# A helical minibinder on the strands of a DUF7718 protein

The starting design is a 76-residue minibinder that lays its second and third helices across the β-strands of its target, a bacterial DUF7718 domain-containing protein. All structures and binding outcomes here are computed by a model rather than measured.

Target sequence: MRKKKRKQKSRVNSDKRLTQYNLSTNNRITYVYEHLPNKNTTEIICVSLDIKIIDDWVTIIYYDSHHSGILHRHTRIAYNDDADIVDYDRVKRKGTWNKLLHWAIEDIKNNYLWYKRKFLRLNKPLLKDIEVEEY

Starting binder: MSEVERIKNEVIAALKEDVRKSKPKTLTQALLIAISYFSEFEKRLEAAGIKLTQKESIALFSQFVDAAEEVYDELQ

This is the structural model for those sequences.
Amino acid sequence: MRKKKRKQKSRVNSDKRLTQYNLSTNNRITYVYEHLPNKNTTEIICVSLDIKIIDDWVTIIYYDSHHSGILHRHTRIAYNDDADIVDYDRVKRKGTWNKLLHWAIEDIKNNYLWYKRKFLRLNKPLLKDIEVEEY
Amino acid sequence: MSEVERIKNEVIAALKEDVRKSKPKTLTQALLIAISYFSEFEKRLEAAGIKLTQKESIALFSQFVDAAEEVYDELQ
């Protein structure tokens, strides 16, 4: 459905839903999505994994579908830079927006340590003297 | 005005300025900035010895999200 290219005025009348909670002490998930009053669409604005480094929460993975109408995943490359890698092919899914939202949430809930370990390994030079708690 | 409200207003002002300067290309990018500034807000509350309930935290987070969206929409 091409409803995702229907821009603008949706946000004036939309019902935004948001949640944030810890997966463990130092790891948390955030998700923000929209329900439109006419129930024509639910758009995934953000489903993110945040990890705590020192005293800051850092987003290392996020999903969205808002601007493209297709679920895709962004993976942060470097601790000191906002650049990311975008994956469409590896996260292609069919189904309702509710199913896609649940899939993205479950992916993070089930795999967040793998995502975290990969991020920390790739950024070891920047983080070598910092203890980052796994949980 | 409470200390929480004062700190919130300061960090939201910084968030809005950052969204205006960085001109995120998508709403998602604007909201990621909001998530980052909400983390800064949480750090300042912790330094001030203030703890929020989950309900209070979500209500305040929603204000950061709304602020970022407001600026993003103005830039379109």
């Amino acid at each position: 459905m091409r409803k995702k290219k229907r821009k603008q005025k949706s946000r004036v009348n939309s019902d935004k839903r948001l949640t944030q909670y810890n997966l463990s002490t130092n790891n948390r998930i955030t998700y923000v999505y929209e329900h439109l009053p006419n129930k024509n669409t639910t758009e995934i604005i953000c489903v993110s994994l945040d990890i705590k480094i020192i005293d800051d929460w850092v987003t290392i993975i996020y999903y969205d579908s808002h601007h493209s109408g297709i679920l895709h995943r962004h993976t942060r490359i470097a601790y000191n830079d906002d650049a990311d890698i975008v994956d469409y092919d590896r996260v292609k899914r069919k189904g309702t927006w509710n199913k896609l939202l649940h899939w993205a949430i479950e992916d993070i809930k089930n795999n967040y340590l793998w995502y975290k370990r990969k991020f920390l390994r790739l950024n070891k030079p920047l983080l070598k003297d910092i203890e980052v708690e796994e949980y | 005005m409470s200390e929480v409200e004062r700190i919130k207003n300061e960090v939201i002002a910084a968030l809005k300025e950052d969204v205006r300067k960085s001109k995120p290309k998508t709403l998602t990018q604007a909201l990621l900035i909001a998530i980052s500034y909400f983390s800064e807000f949480e750090k300042r509350l912790e330094a001030a010895g203030i703890k929020l309930t989950q309900k209070e935290s979500i209500a305040l987070f929603s204000q950061f999200v709304d602020a970022a969206e407001e600026v993003y929409d103005e830039l379109q």

On the binder's second helix, Thr28 hydrogen-bonds to target Asp64 and the backbone of Ile45. Binder Leu31, Leu32 and Ile35 cover target Val32, Ile45, Tyr62 and Thr30, and binder Ser39 bonds to the backbone of target Trp57. Farther along, binder Glu42 and Lys43 pair with target Arg28 and Asp56.

On the third helix, Gln54, Ile58, Phe61 and Ser62 follow the target strand from Leu18 to Gln20. The binder's acidic Asp66, Glu69 and Asp73 face a basic patch formed by target Arg11 and Lys16. Each trial mutates the binder, starting from the best design so far, and is judged against that design.

## The central packing and its polar neighbors

Trial 1 introduces L31Y/D73E, and the predicted effect is negative. Binder Tyr31 keeps leucine's contacts with target Val32 and Ile45 and adds a hydrogen bond to Lys16. Binder Glu73 gives up aspartate's salt bridge to target Arg11, and binder Ser39 loses its bond to target Trp57. The large ring may sit awkwardly on this aliphatic patch, although the two mutations are not tested apart.

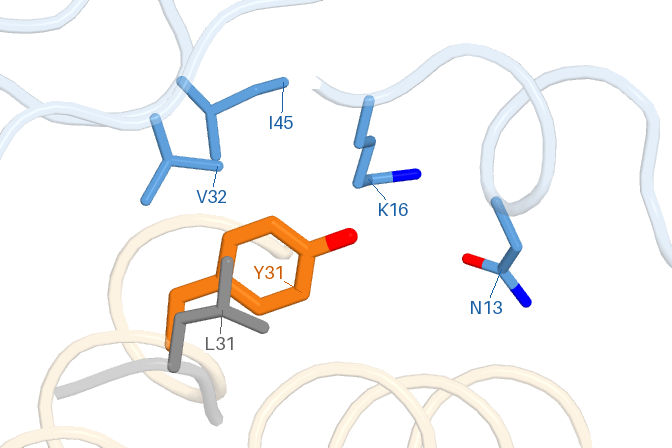
L31Y with target Lys16, Val32 and Ile45, showing the old side chain in gray, the new one in orange and target residues in blue. The close-ups each come from a single predicted structure, whose polar contacts are dashed; the description keeps to bonds found in a majority of the models.

Trial 2, K43R/F61S, is computed to be strongly unfavorable. Beforehand, binder Lys43 pairs with target Asp56, and binder Phe61 lies over target Leu18, Gln20 and Thr30. The variant cannot be placed reliably, so its contacts are unknown. Arginine preserves the charge, whereas serine removes a broad nonpolar surface, which makes F61S the likelier cause.

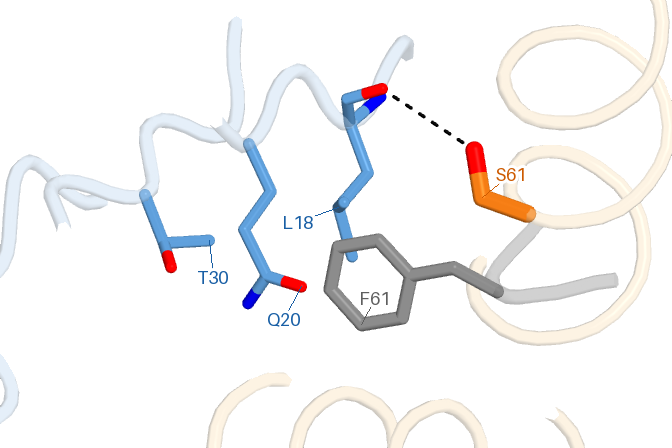
F61S beside target Leu18, Gln20 and Thr30.

With T28S/S62V in trial 3, the predicted effect is strongly negative, and no dependable arrangement of the complex emerges. Serine keeps the hydroxyl of binder Thr28 but lacks the methyl group that may help seat it against target Tyr62 and Asp64. At binder position 62, next to target Leu18, valine puts a β-branched side chain into a helix, where such residues fit less comfortably. Either change could be responsible.

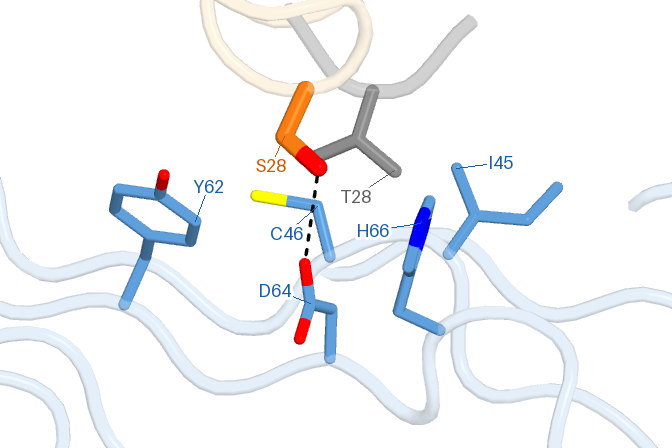
T28S among target Ile45, Tyr62 and Asp64.

Trial 4 combines S39M/D66E and is computed to be highly unfavorable. The small binder Ser39 sits close enough to target Trp57 to bond with its backbone, and a long methionine may not fit there. D66E keeps the charge facing target Lys16 while extending its reach. Crowding at position 39 remains an inference, because the variant's placement is uncertain.

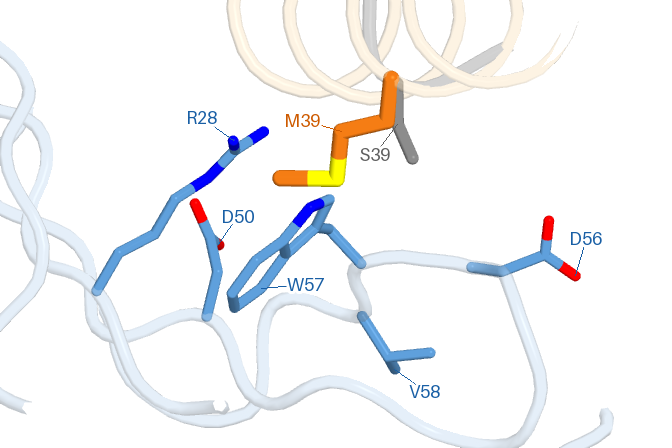
S39M, laid onto the earlier design's pose, with target Arg28, Asp56 and Trp57.

## The target's basic patch

In trial 5, S36K/D73N has a positive predicted effect. Binder position 36 makes no lasting target contact as serine or lysine, and binder Asn73 gives up the salt bridge to target Arg11. Elsewhere, binder Thr28 gains packing against target Ile45. The contacts do not readily explain the gain, but they suggest that the bridge from position 73 is dispensable. Both mutations are carried forward.

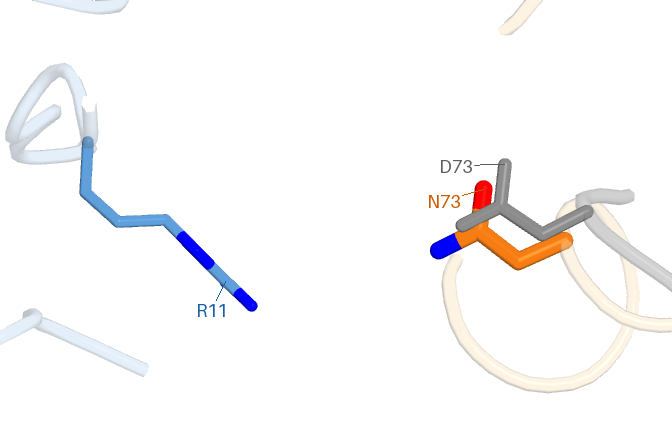
D73N and target Arg11.

For L32A/E69D, trial 6, the predicted effect is sharply negative. In the best design so far, binder Leu32 rests against target Tyr62 and binder Glu69 pairs with target Lys16. Both side chains become shorter, and the model finds no convincing placement. Aspartate still offers a negative charge, while alanine removes most of a hydrophobic contact, so L32A is the more plausible source of the loss.

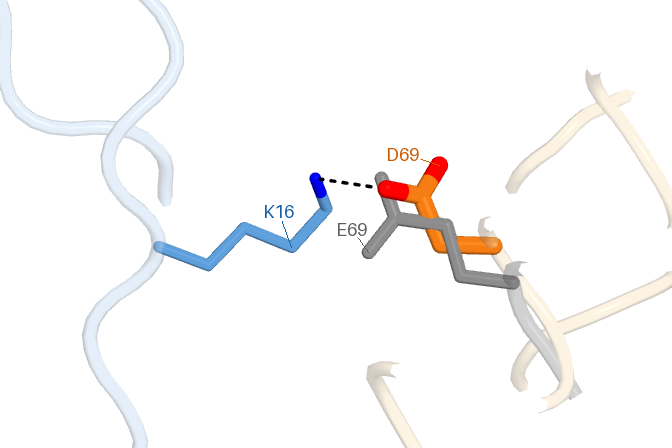
E69D and target Lys16.

## The target strand from Leu18 to Gln20

Trial 7 makes F61L/S62Q, which is computed to be favorable. Binder Leu61 retains the ring's contacts with target Leu18 and Gln20 but no longer reaches Thr30. Binder Gln62 only grazes target Lys16 and Leu18, where serine had rested against Leu18, and binder Thr28 and Val65 lose some packing. Added contact therefore does not explain the result. Leucine may fit the strand better, and glutamine generally suits a helix better than serine does. The pair joins the best design so far.

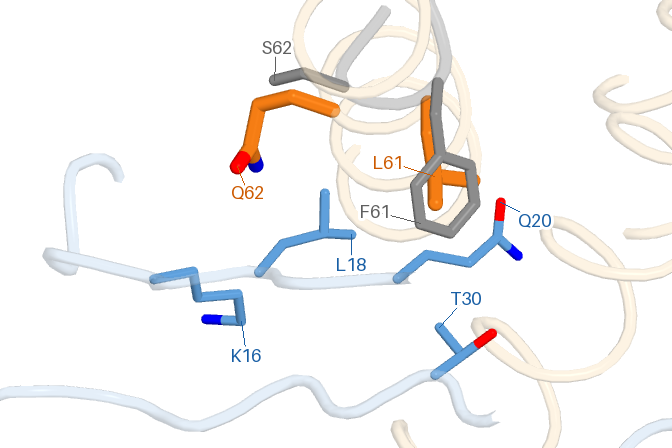
F61L/S62Q with target Lys16, Leu18, Gln20 and Thr30.

The predicted effect of I35N/L61T in trial 8 is strongly negative. Binder Asn35 trades isoleucine's contact with target Thr30 for a hydrogen bond to Asp50. Binder Thr61 still touches target Leu18 and now bonds to Gln20, but binder Gln54 and Ile58 lose their hold on that glutamine. Polar groups must shed water to pair within an interface, so the new bonds probably repay less than the nonpolar packing they replace.

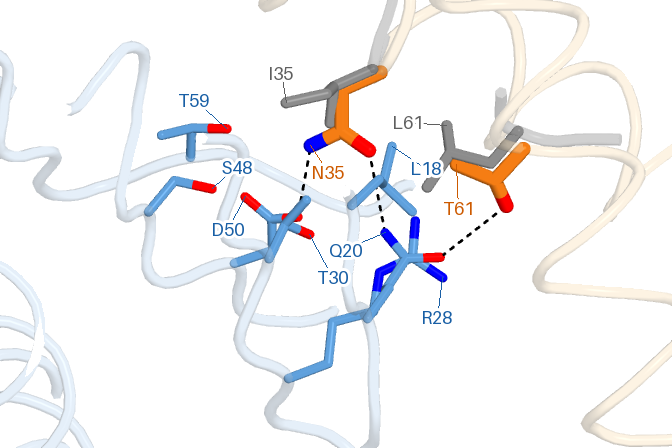
I35N/L61T with target Leu18, Gln20, Thr30 and Asp50.

Trial 9, Q54M/L61P, is computed to be very unfavorable. Methionine cannot reproduce the hydrogen bond from binder Gln54 to the backbone of target Gln20, and binder Pro61 touches only target Leu18. Binder Gln62 gains a backbone bond to target Lys16, but losses extend to the second helix, at binder Ser39 and Lys43. Proline lacks the amide hydrogen that a regular helix needs, so a distorted third helix is a reasonable explanation, though Q54M may contribute.

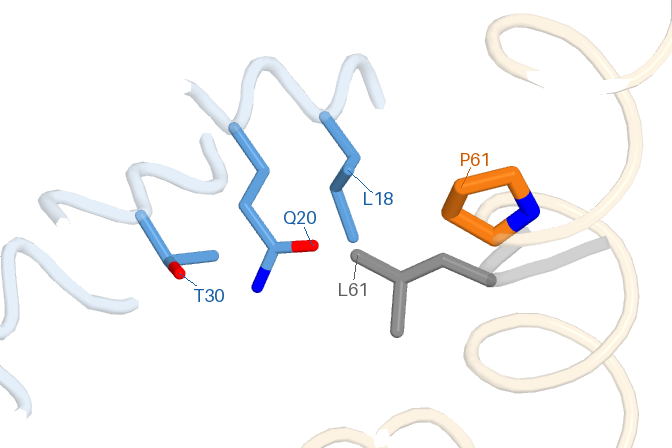
L61P beside target Leu18, Gln20 and Thr30.

## Around target Ile45 and Lys16

Trial 10 brings L31V/E69D, and the predicted effect is positive. Both shorter side chains keep their partners: binder Val31 meets target Val32 and Ile45, and binder Asp69 pairs with target Lys16. Binder Thr28 also regains its packing against target Ile45, while binder Gln62 bonds to the backbone of target Lys16. The smaller residues may let the helices settle more snugly, and both are kept. Since E69D is accommodated here, suspicion for trial 6 falls more heavily on L32A, although the surrounding sequence differs.

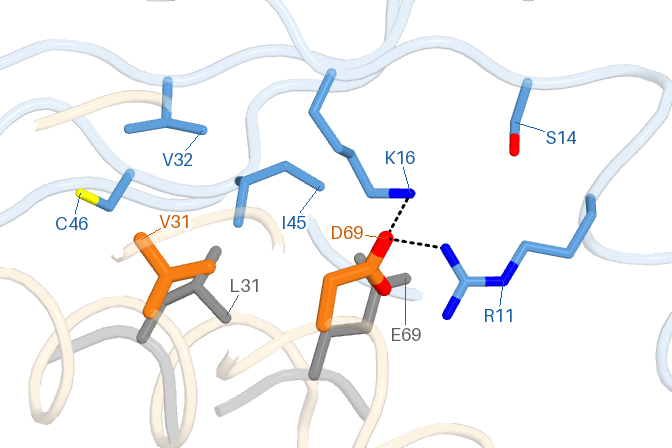
L31V/E69D with target Lys16, Val32 and Ile45.

In trial 11, L27M/E70Q is computed to be roughly neutral. Binder Met27 keeps leucine's contact with target Ile45 and also reaches Lys16, while binder position 70 has no steady partner in either form. Binder Ser39 switches its hydrogen bond from target Trp57 to Arg28. The extra reach brings no evident benefit, and the best design so far stands.

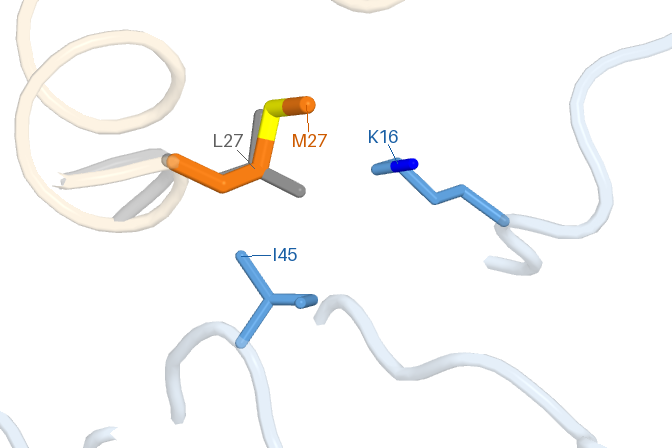
L27M with target Lys16 and Ile45.

## The margins of the two helices

Q62F/E70T, in trial 12, leaves predicted binding about the same. Binder Phe62 lies against target Lys16 and Leu18 but lacks glutamine's backbone hydrogen bond, and binder Thr70 finds no partner. Binder Gln29 gains a bond to target Tyr62, and binder Ile58 reaches target Leu18. Gains and losses may cancel, and neither mutation is retained.

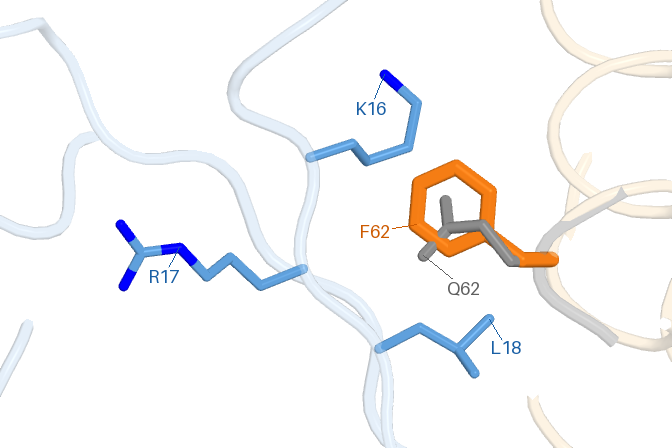
Q62F alongside target Lys16, Arg17 and Leu18.

Trial 13 tests E42V/E74K, with an essentially neutral predicted effect. Valine removes the salt bridge from binder position 42 to target Arg28, and binder position 74 makes no steady contact before or after. Binder Ser39 again bonds to target Arg28 in place of Trp57. The salt bridge seems to contribute little, or else its loss is offset. The pair is not adopted.

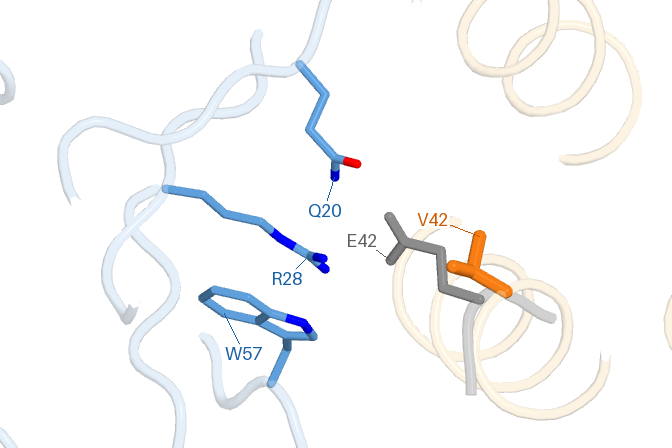
E42V with target Gln20, Arg28 and Trp57.

For E40Y/I58L in trial 14, the computed outcome is little changed. Tyrosine removes a negative binder charge near target Asp56 without forming a contact of its own. Binder Leu58 covers target Thr19 and Gln20 just as isoleucine does. Either aliphatic shape appears to serve, and relieving the possible repulsion shows no clear benefit, so the design stays as it is.

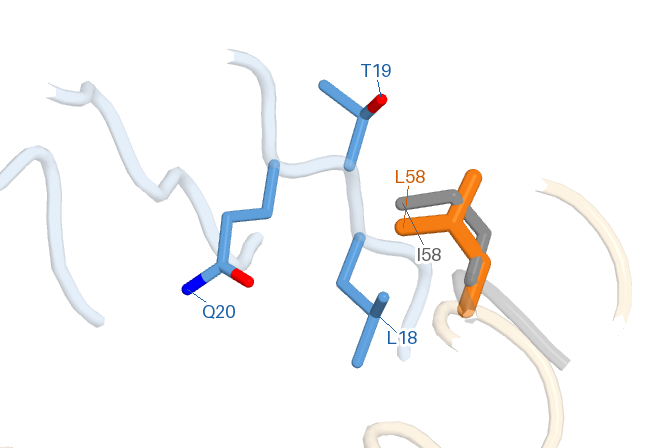
I58L over target Leu18, Thr19 and Gln20.

Trial 15, L52I/Q62M, is computed to be about neutral. Binder position 52 lies in a loop and has no lasting target contact either way. Binder Met62 exchanges glutamine's hydrogen bond for packing along target Lys16, Arg17 and Leu18. Neighbors gain contacts too, including a salt bridge from binder Asp66 to target Lys16, while binder Val31 loses target Val32. Broader contact along the strand does not improve the prediction, and the mutations are dropped.

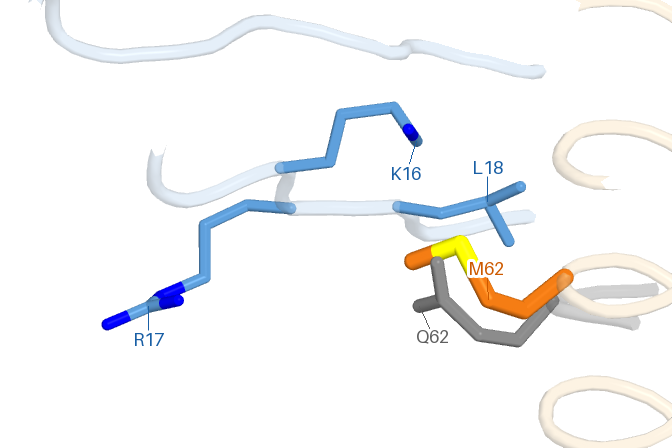
Q62M alongside target Lys16, Arg17 and Leu18.

With Q62K/D69E in trial 16, the predicted effect is negligible. Binder Lys62 still touches target Leu18 but loses the backbone bond, and binder Glu69 keeps the salt bridge to target Lys16 while adding some packing. Position 62 appears to accept varied chemistry, and position 69 either acid. The best design so far is unchanged.

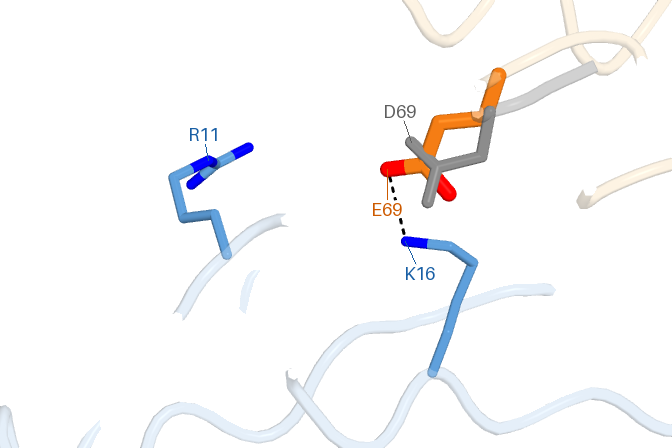
D69E with target Arg11 and Lys16.

Trial 17 introduces L27A/L32M, computed to be neither favorable nor unfavorable. Binder Ala27 touches target His66 instead of Ile45. Binder Met32 keeps leucine's contact with target Tyr62 and extends to Cys46 and Thr59. This fits the idea that position 32 needs a substantial nonpolar side chain, although a gain there could hide a loss at position 27. Neither mutation is kept.

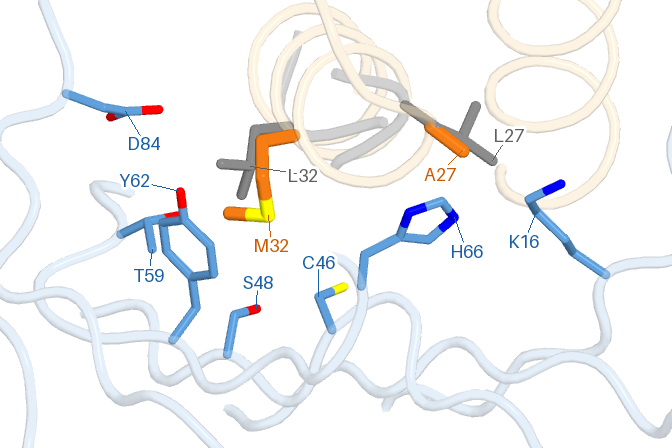
L27A/L32M with target Cys46, Thr59, Tyr62 and His66.

## The interface as a whole

The best design overall comes from trial 10 and carries L31V/S36K/F61L/S62Q/E69D/D73N. Its predicted binding is far more favorable than that of the start. The mutations arrive in pairs, so none can claim the gain alone.

Final binder: MSEVERIKNEVIAALKEDVRKSKPKTLTQAVLIAIKYFSEFEKRLEAAGIKLTQKESIALLQQFVDAADEVYNELQ

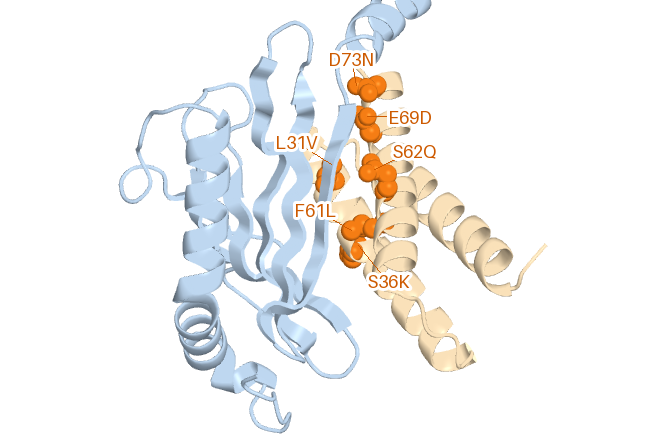
The final complex, with the target in pale blue, the binder in pale orange and side chains that differ from the start as orange spheres.

The predictions favor a binder that covers the target's strands with moderately sized nonpolar side chains. On the binder, that means compact Val31 against target Val32 and Ile45, leucine or methionine at 32 against target Tyr62, and isoleucine at 35 over target Thr30. Isoleucine or leucine at binder position 58 and leucine at 61 cover the target strand from Leu18 to Gln20.

Around this center, the favored design keeps hydrogen bonds from binder Thr28, the small Ser39 and Gln54. It also places a positive charge at binder position 43 near target Asp56 and an acid at 69 near target Lys16. Binder positions 27 and 62 allow more variety, and the salt bridges from 42 and 73 appear dispensable.

The changes to avoid, each seen only alongside another mutation, are serine, threonine or proline at binder position 61, tyrosine at 31, alanine at 32, asparagine at 35 and methionine at 39. The pair T28S/S62V and the loss of binder Gln54 also warrant caution. Overall, the predictions favor preserving a close nonpolar fit over adding hydrogen bonds in the center or extra contacts at the margins.